Engineer: The surface this binder covers is mostly loops, with a little strand, on UPF0235 protein CTY25_13110 from Hyphomicrobiales. The target sequence is: MTPEPLGFLRIEGAELLLSVRLTPRGGRDGIEGVKRLSDGRNVLAARVRALPESGAANAALASLLSKELDVPAGAVAIVGGATSRLKTIRIRAAYQDVRQRMVHRGWVPQG

The starting design, a 69-residue minibinder, is: SPEREAKIVETKGNIDLSLELMQEILEEKAAAVKDGSPKAKVKYAELSRNYRALQGALARSRKRLAALQ

Backbone model:
């Protein structure tokens, strides 16, 4: 029995995609867990200290995700929402590996 | 050029985001004033520093946008 899809972590075509809501200048770099947006969508909430200028916040987010998900830096790319707090991230890694890492971090329940 | 246009879009997005975050900080500062506890006063000072940093980022982004156009 496969676990139910998380919505915010999903496979579309050949890509593993992650939806993130980013708060730049948030006092610390860190993942806050899953949050539900007012429109009902779930996202992974993240904070970075970096200011929203010259790509710094996006670079900081990519680095944070690489470290937290234990994937190489080159495996993480922002592919949508570059100028938005709602980001679409492509991760070049197996869904099961990324999901399990999120479970170990306490962001999602075991399933 | 496509490179210049992409930078314009990025810079406009950074301006919008800075303004949004500054609005959120003002709301948090108002809540901290209402709270008044020692912890809230520490948070207020942190929020004030973050607000000033965003003002700087906003000014730099506006200058960059003007230079690109």
């Amino acid at each position: 029995m496969t676990p139910e899809p998380l919505g915010f972590l999903r496979i579309e075509g050949a890509e593993l995609l992650l939806s993130v809501r980013l708060t730049p200048r948030g006092g610390r770099d860190g993942i806050e867990g899953v949050k539900r947006l007012s429109d009902g969508r779930n996202v992974l909430a993240a904070r970075v200290r970096a200011l929203p200028e010259s790509g710094a916040a996006n670079a900081a987010l990519a680095s944070l995700l690489s470290k937290e998900l234990d994937v190489p830096a080159g495996a993480v790319a922002i592919v949508g929402g570059a100028t938005s707090r709602l980001k679409t991230i492509r991760i070049r890694a197996a869904y099961q590996d990324v999901r399990q890492r999120m479970v170990h971090r306490g962001w999602v329940p075991q399933g | 050029s496509p490179e210049r246009e992409a930078k314009i879009v990025e810079t406009k997005g950074n301006i919008d985001l800075s303004l949004e975050l500054m609005q959120e900080i003002l709301e948090e500062k108002a809540a901290a004033v209402k709270d008044g506890s020692p912890k809230a006063k520490v948070k207020y000072a942190e929020l004030s520093r973050n607000y000033r940093a965003l003002q700087g980022a906003l000014a730099r982004s506006r200058k960059r946008l003007a230079a690109l156009q």

Analyst: Two binder helices lie against that surface. All structures and binding changes here are computed, not measured, and each mutant is compared with the template, the best design so far.

Engineer: Every replacement is in the binder. What happens with E10K and L17Y?

Analyst: A large predicted loss. In the template, E10 hydrogen-bonds to the backbone of target G55, and L17 rests against target P24, P52 and R85. The mutant has no reliable placement, so either charge reversal or added bulk could be responsible.

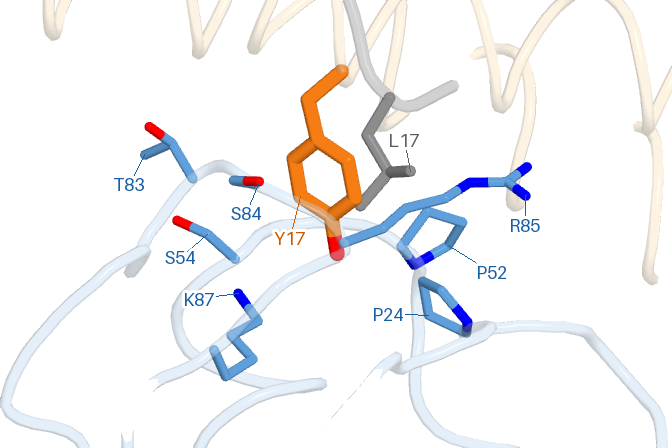
L17Y near target P24, P52 and R85, with the old side chain gray, the new one orange and target residues blue. In every panel, a dashed line is a polar contact in that particular model; a bond that most other predictions lack is treated as absent in the text.

Engineer: And L17F with E20K?

Analyst: This too is a large predicted loss, with no trustworthy pose. Binder E20 forms a salt bridge with target R85, which lysine would probably repel. Phenylalanine may also fit poorly where leucine sat.

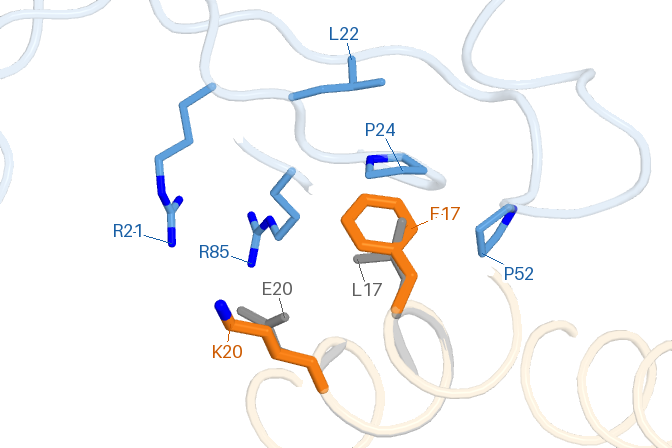
L17F and E20K laid onto the template's pose, near target P24, P52 and R85.

Engineer: What about N14F and A53Y?

Analyst: The predicted loss is large. Binder N14 lies against target P52 and E53, and binder A53 against target L51. Aromatic rings might crowd these spots, but the mutant's position is too uncertain to tell.

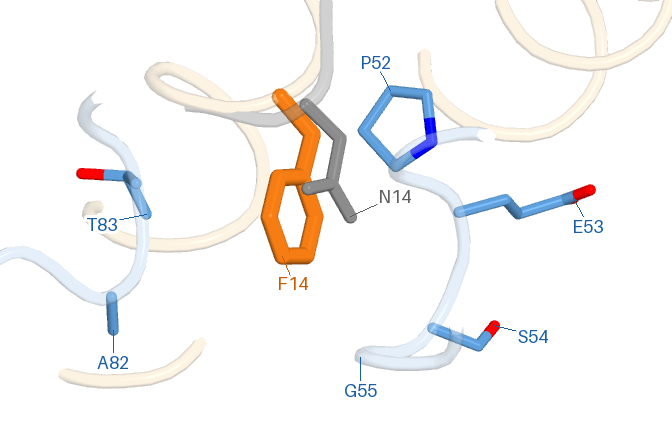
N14F beside target P52, E53 and S54.

Engineer: How do E10I and G13P fare?

Analyst: They give a predicted loss and an uncertain pose. Isoleucine's side chain cannot make E10's hydrogen bond to target G55. Binder G13 only grazes target T83, but proline there could distort the first helix.

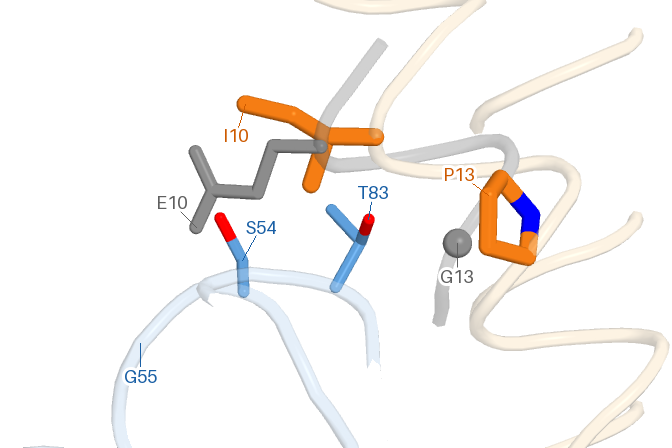
E10I and G13P near target S54, G55 and T83.

Engineer: Suppose we take E20T and L54Q.

Analyst: A large loss is predicted, without a dependable placement. Threonine gives up the charge that pairs with target R85. Glutamine puts a polar group where binder L54 nestles against target R25, L51 and P52. Either could matter.

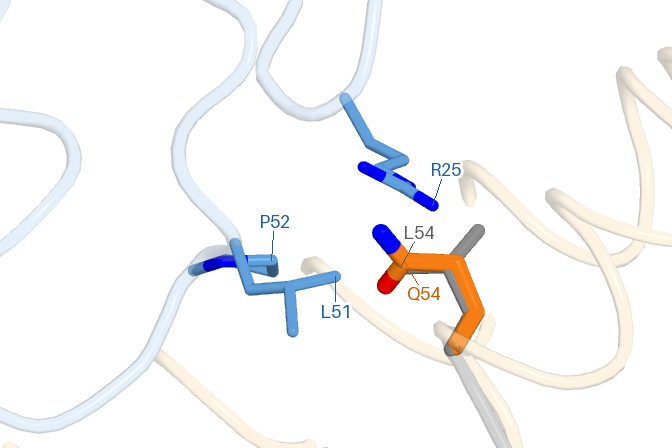
L54Q laid onto the template's pose, by target R25, L51 and P52.

Engineer: What do N14D and N50A do?

Analyst: They bring a predicted gain and become part of the template. D14 keeps asparagine's contacts with target P52 and E53 and adds a hydrogen bond to the backbone of target S54. A short carboxylate suits a backbone NH, so that bond is a plausible reason. Binder position 50 just brushes target R25 before and after, though its contribution cannot be excluded.

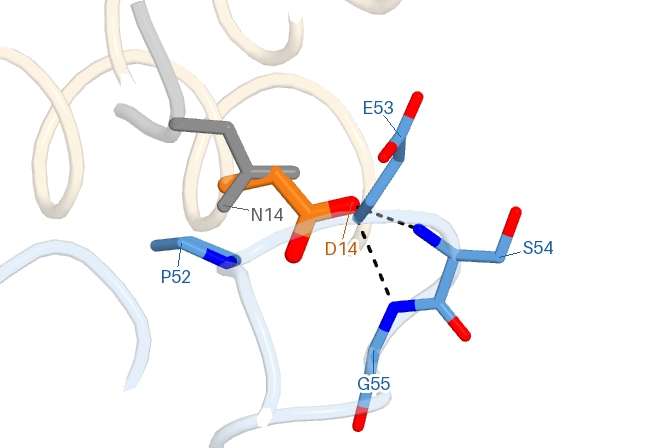
N14D beside target P52, E53, S54 and G55.

Engineer: Then D14F with S18K?

Analyst: That comes out as a predicted loss. F14 touches target P52 and T83 but drops the contact with E53 and the bond to S54. Binder K18 hydrogen-bonds to the backbone of P52, which serine hardly reached. Binder L21 also picks up P52, while binder A57 leaves target L51. The new contacts apparently fail to repay those lost.

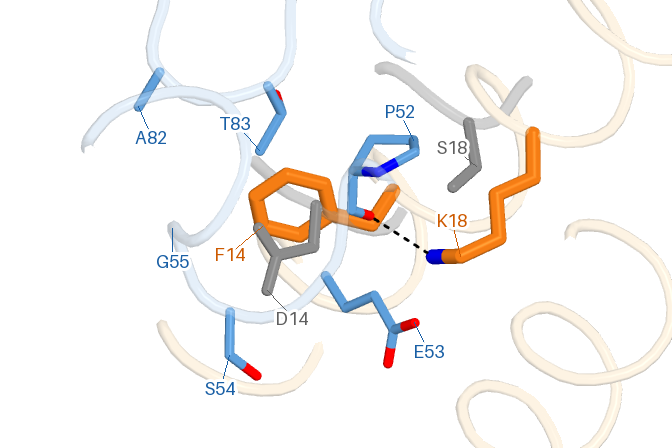
D14F and S18K near target P52, S54 and T83.

Engineer: How about L17M and A57E?

Analyst: The pair gives a large predicted loss and no clear pose. Flexible methionine may not match leucine's fit against target P52 and R85. Glutamate puts a charge where binder A57 meets the hydrophobic target L51.

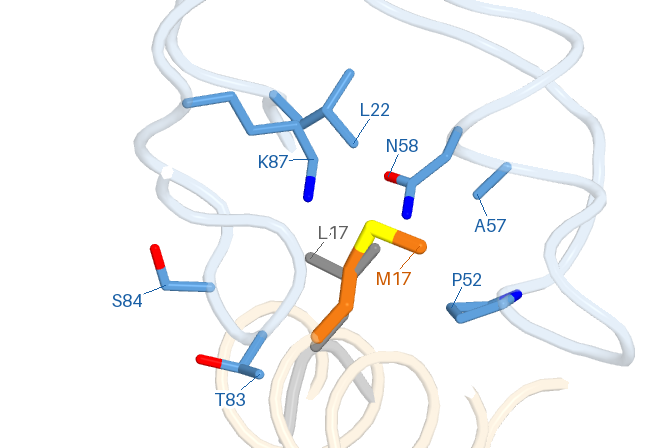
L17M laid onto the template's pose, near target P52, T83 and S84.

Engineer: And S18R with A50S?

Analyst: Another large predicted loss. Binder S18 and A50 merely skim target P52 and R25, respectively, and the mutant cannot be placed reliably. The contacts do not explain this result.

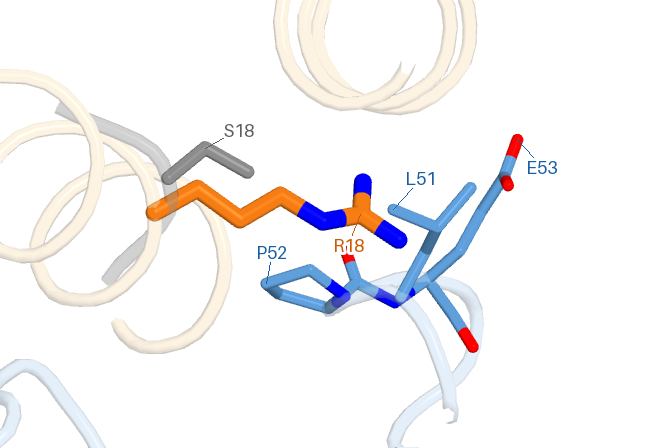
S18R laid onto the template's pose, beside target L51, P52 and E53.

Engineer: What follows from E28Y and A57L?

Analyst: A large predicted loss, again with an unsettled pose. Binder E28 has no consistent contact in this template, while A57 sits against target L51. Both leucine and glutamate at 57 accompany losses, which suggests limited room, though neither appears alone.

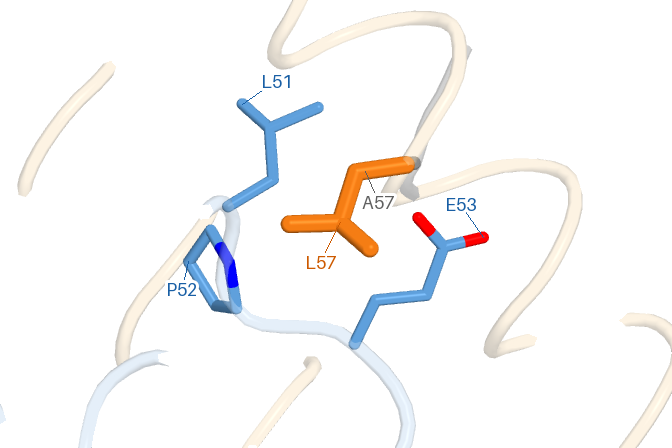
A57L laid onto the template's pose, by target L51, P52 and E53.

Engineer: What about P38A and A50E?

Analyst: This mutant shows a predicted gain and becomes the template. Binder E50 forms a salt bridge with target R25, which alanine scarcely reached, and binder L21 gains contact with target P52. The charge pairing is a likely contributor. Binder position 38 has no lasting target contact either way, but removing proline might steady the second helix.

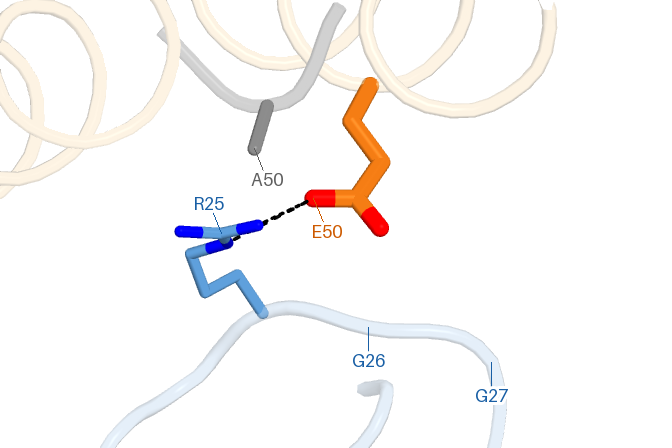
A50E near target R25, G26 and G27.

Engineer: How does L17Q with S18Y compare?

Analyst: It is a large predicted loss. Binder Q17 keeps target P52 but loses P24 and R85. Y18 now leans on P52, while binder A57 loses target L51. Every replacement of L17 has accompanied a loss, suggesting that both its shape and its nonpolar character matter, although each comes with another change.

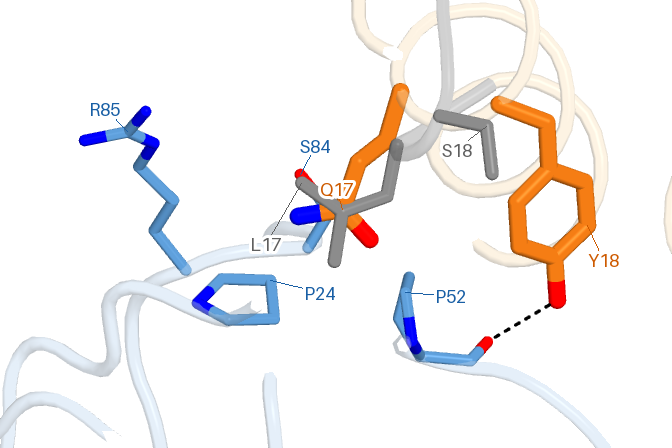
L17Q and S18Y near target P24, P52 and R85.

Engineer: And S18T with A53K?

Analyst: The result is a predicted gain, and both carry forward. The contacts offer no explanation. Binder T18, like serine, only grazes target P52, and K53 has less contact with target L51 than alanine had. Binder L54 also loses its packing against L51 and P52.

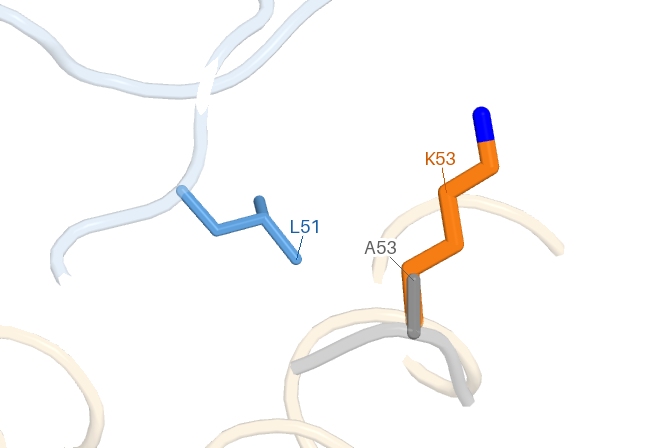
A53K beside target L51.

Engineer: What happens with E24F and E28Q?

Analyst: The predicted loss is large. In the current template, binder E24 makes salt bridges with target R25 and R85, and E28 with R25. F24 instead rests on target P24 and R85, and Q28 makes no regular contact. The binder shifts: L17 and E20 meet target S84, and D14 bonds to the backbone of target G55, but L17 leaves P24 and L21 leaves R25 and P52. The acids probably help hold the helix in place.

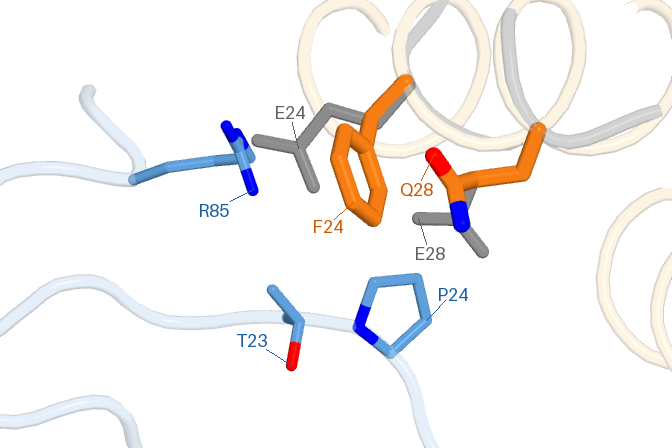
E24F and E28Q near target T23, P24 and R85, with the old binder laid onto the new pose.

Engineer: How about T18R and E24D?

Analyst: They produce a large predicted loss, with no convincing pose. Aspartate keeps the charge but may be too short to span target R25 and R85. Arginine at binder position 18, beside target P52, has accompanied a loss before, so length at 24 is only one explanation.

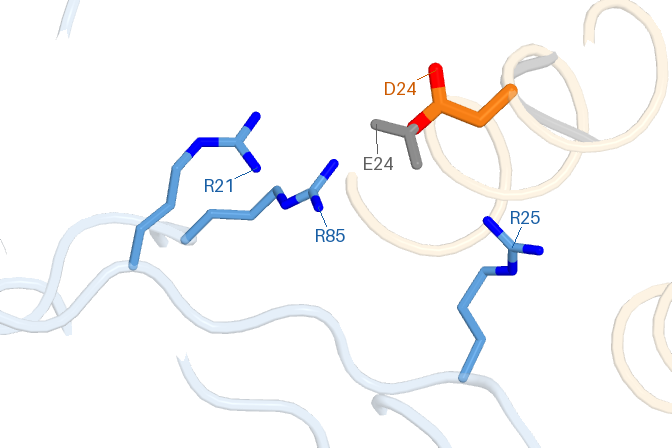
E24D laid onto the template's pose, near target R21, R25 and R85.

Engineer: And D14L with I25D?

Analyst: A large loss is predicted. Binder L14 touches target E53 and T83 but gives up P52 and the bond to S54. Binder D25 trades isoleucine's packing on target R25 for a salt bridge. Binder K53 and L54 regain target L51 and P52, respectively, while binder E10, L17 and A57 lose target S54, P24 and E53. An added salt bridge evidently does not guarantee a predicted gain.

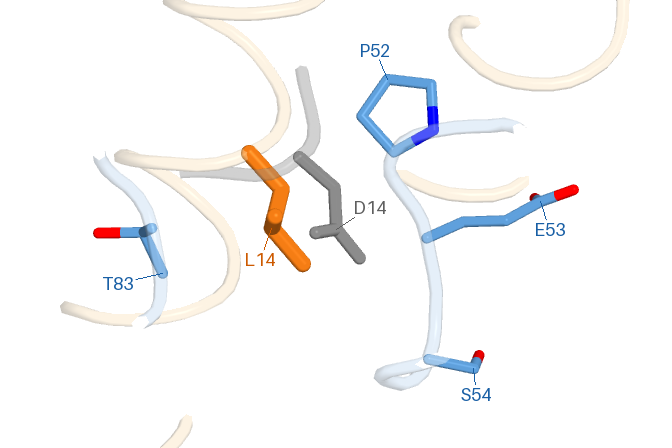
D14L beside target P52, E53, S54 and T83.

Engineer: Which design is best overall?

Analyst: The template carrying N14D, S18T, P38A, N50E and A53K, a large predicted gain over the start with a confidently modelled interface. Its sequence is: SPEREAKIVETKGDIDLTLELMQEILEEKAAAVKDGSAKAKVKYAELSREYRKLQGALARSRKRLAALQ

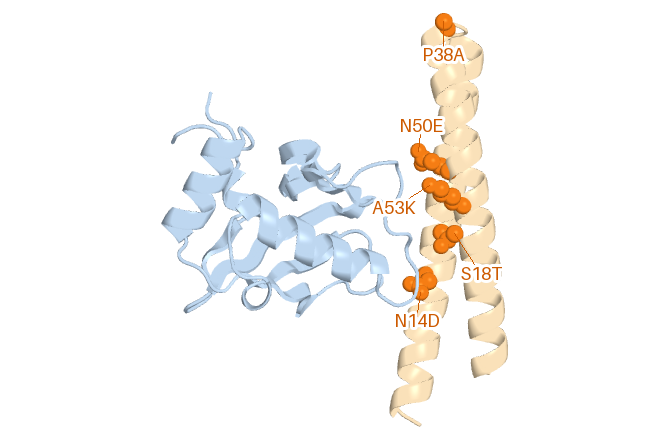
The final complex, with the target pale blue, the binder pale orange and side chains that differ from the start as orange spheres.

Engineer: So what does this target want from a binder?

Analyst: The predictions favor nonpolar packing flanked by complementary charges. Binder L17 and L21 cover target P24 and P52, and I25 rests on target R25. Glutamates at binder positions 20 and 24 pair with target R85, and those at 24, 28 and 50 with R25. Along the target's loop from L51 to S54, the favored binder residues are D14 for the backbone hydrogen bond, a small A57 against L51 and E53, R60 pairing with E53, and R64 and E10 meeting S54.

The predictions disfavor replacing L17, bulky hydrophobic residues at 14, large side chains at 18 or 57, proline at 13, and removing or shortening the acids facing the target's arginines. Because the replacements come in pairs, each of these preferences is an inference.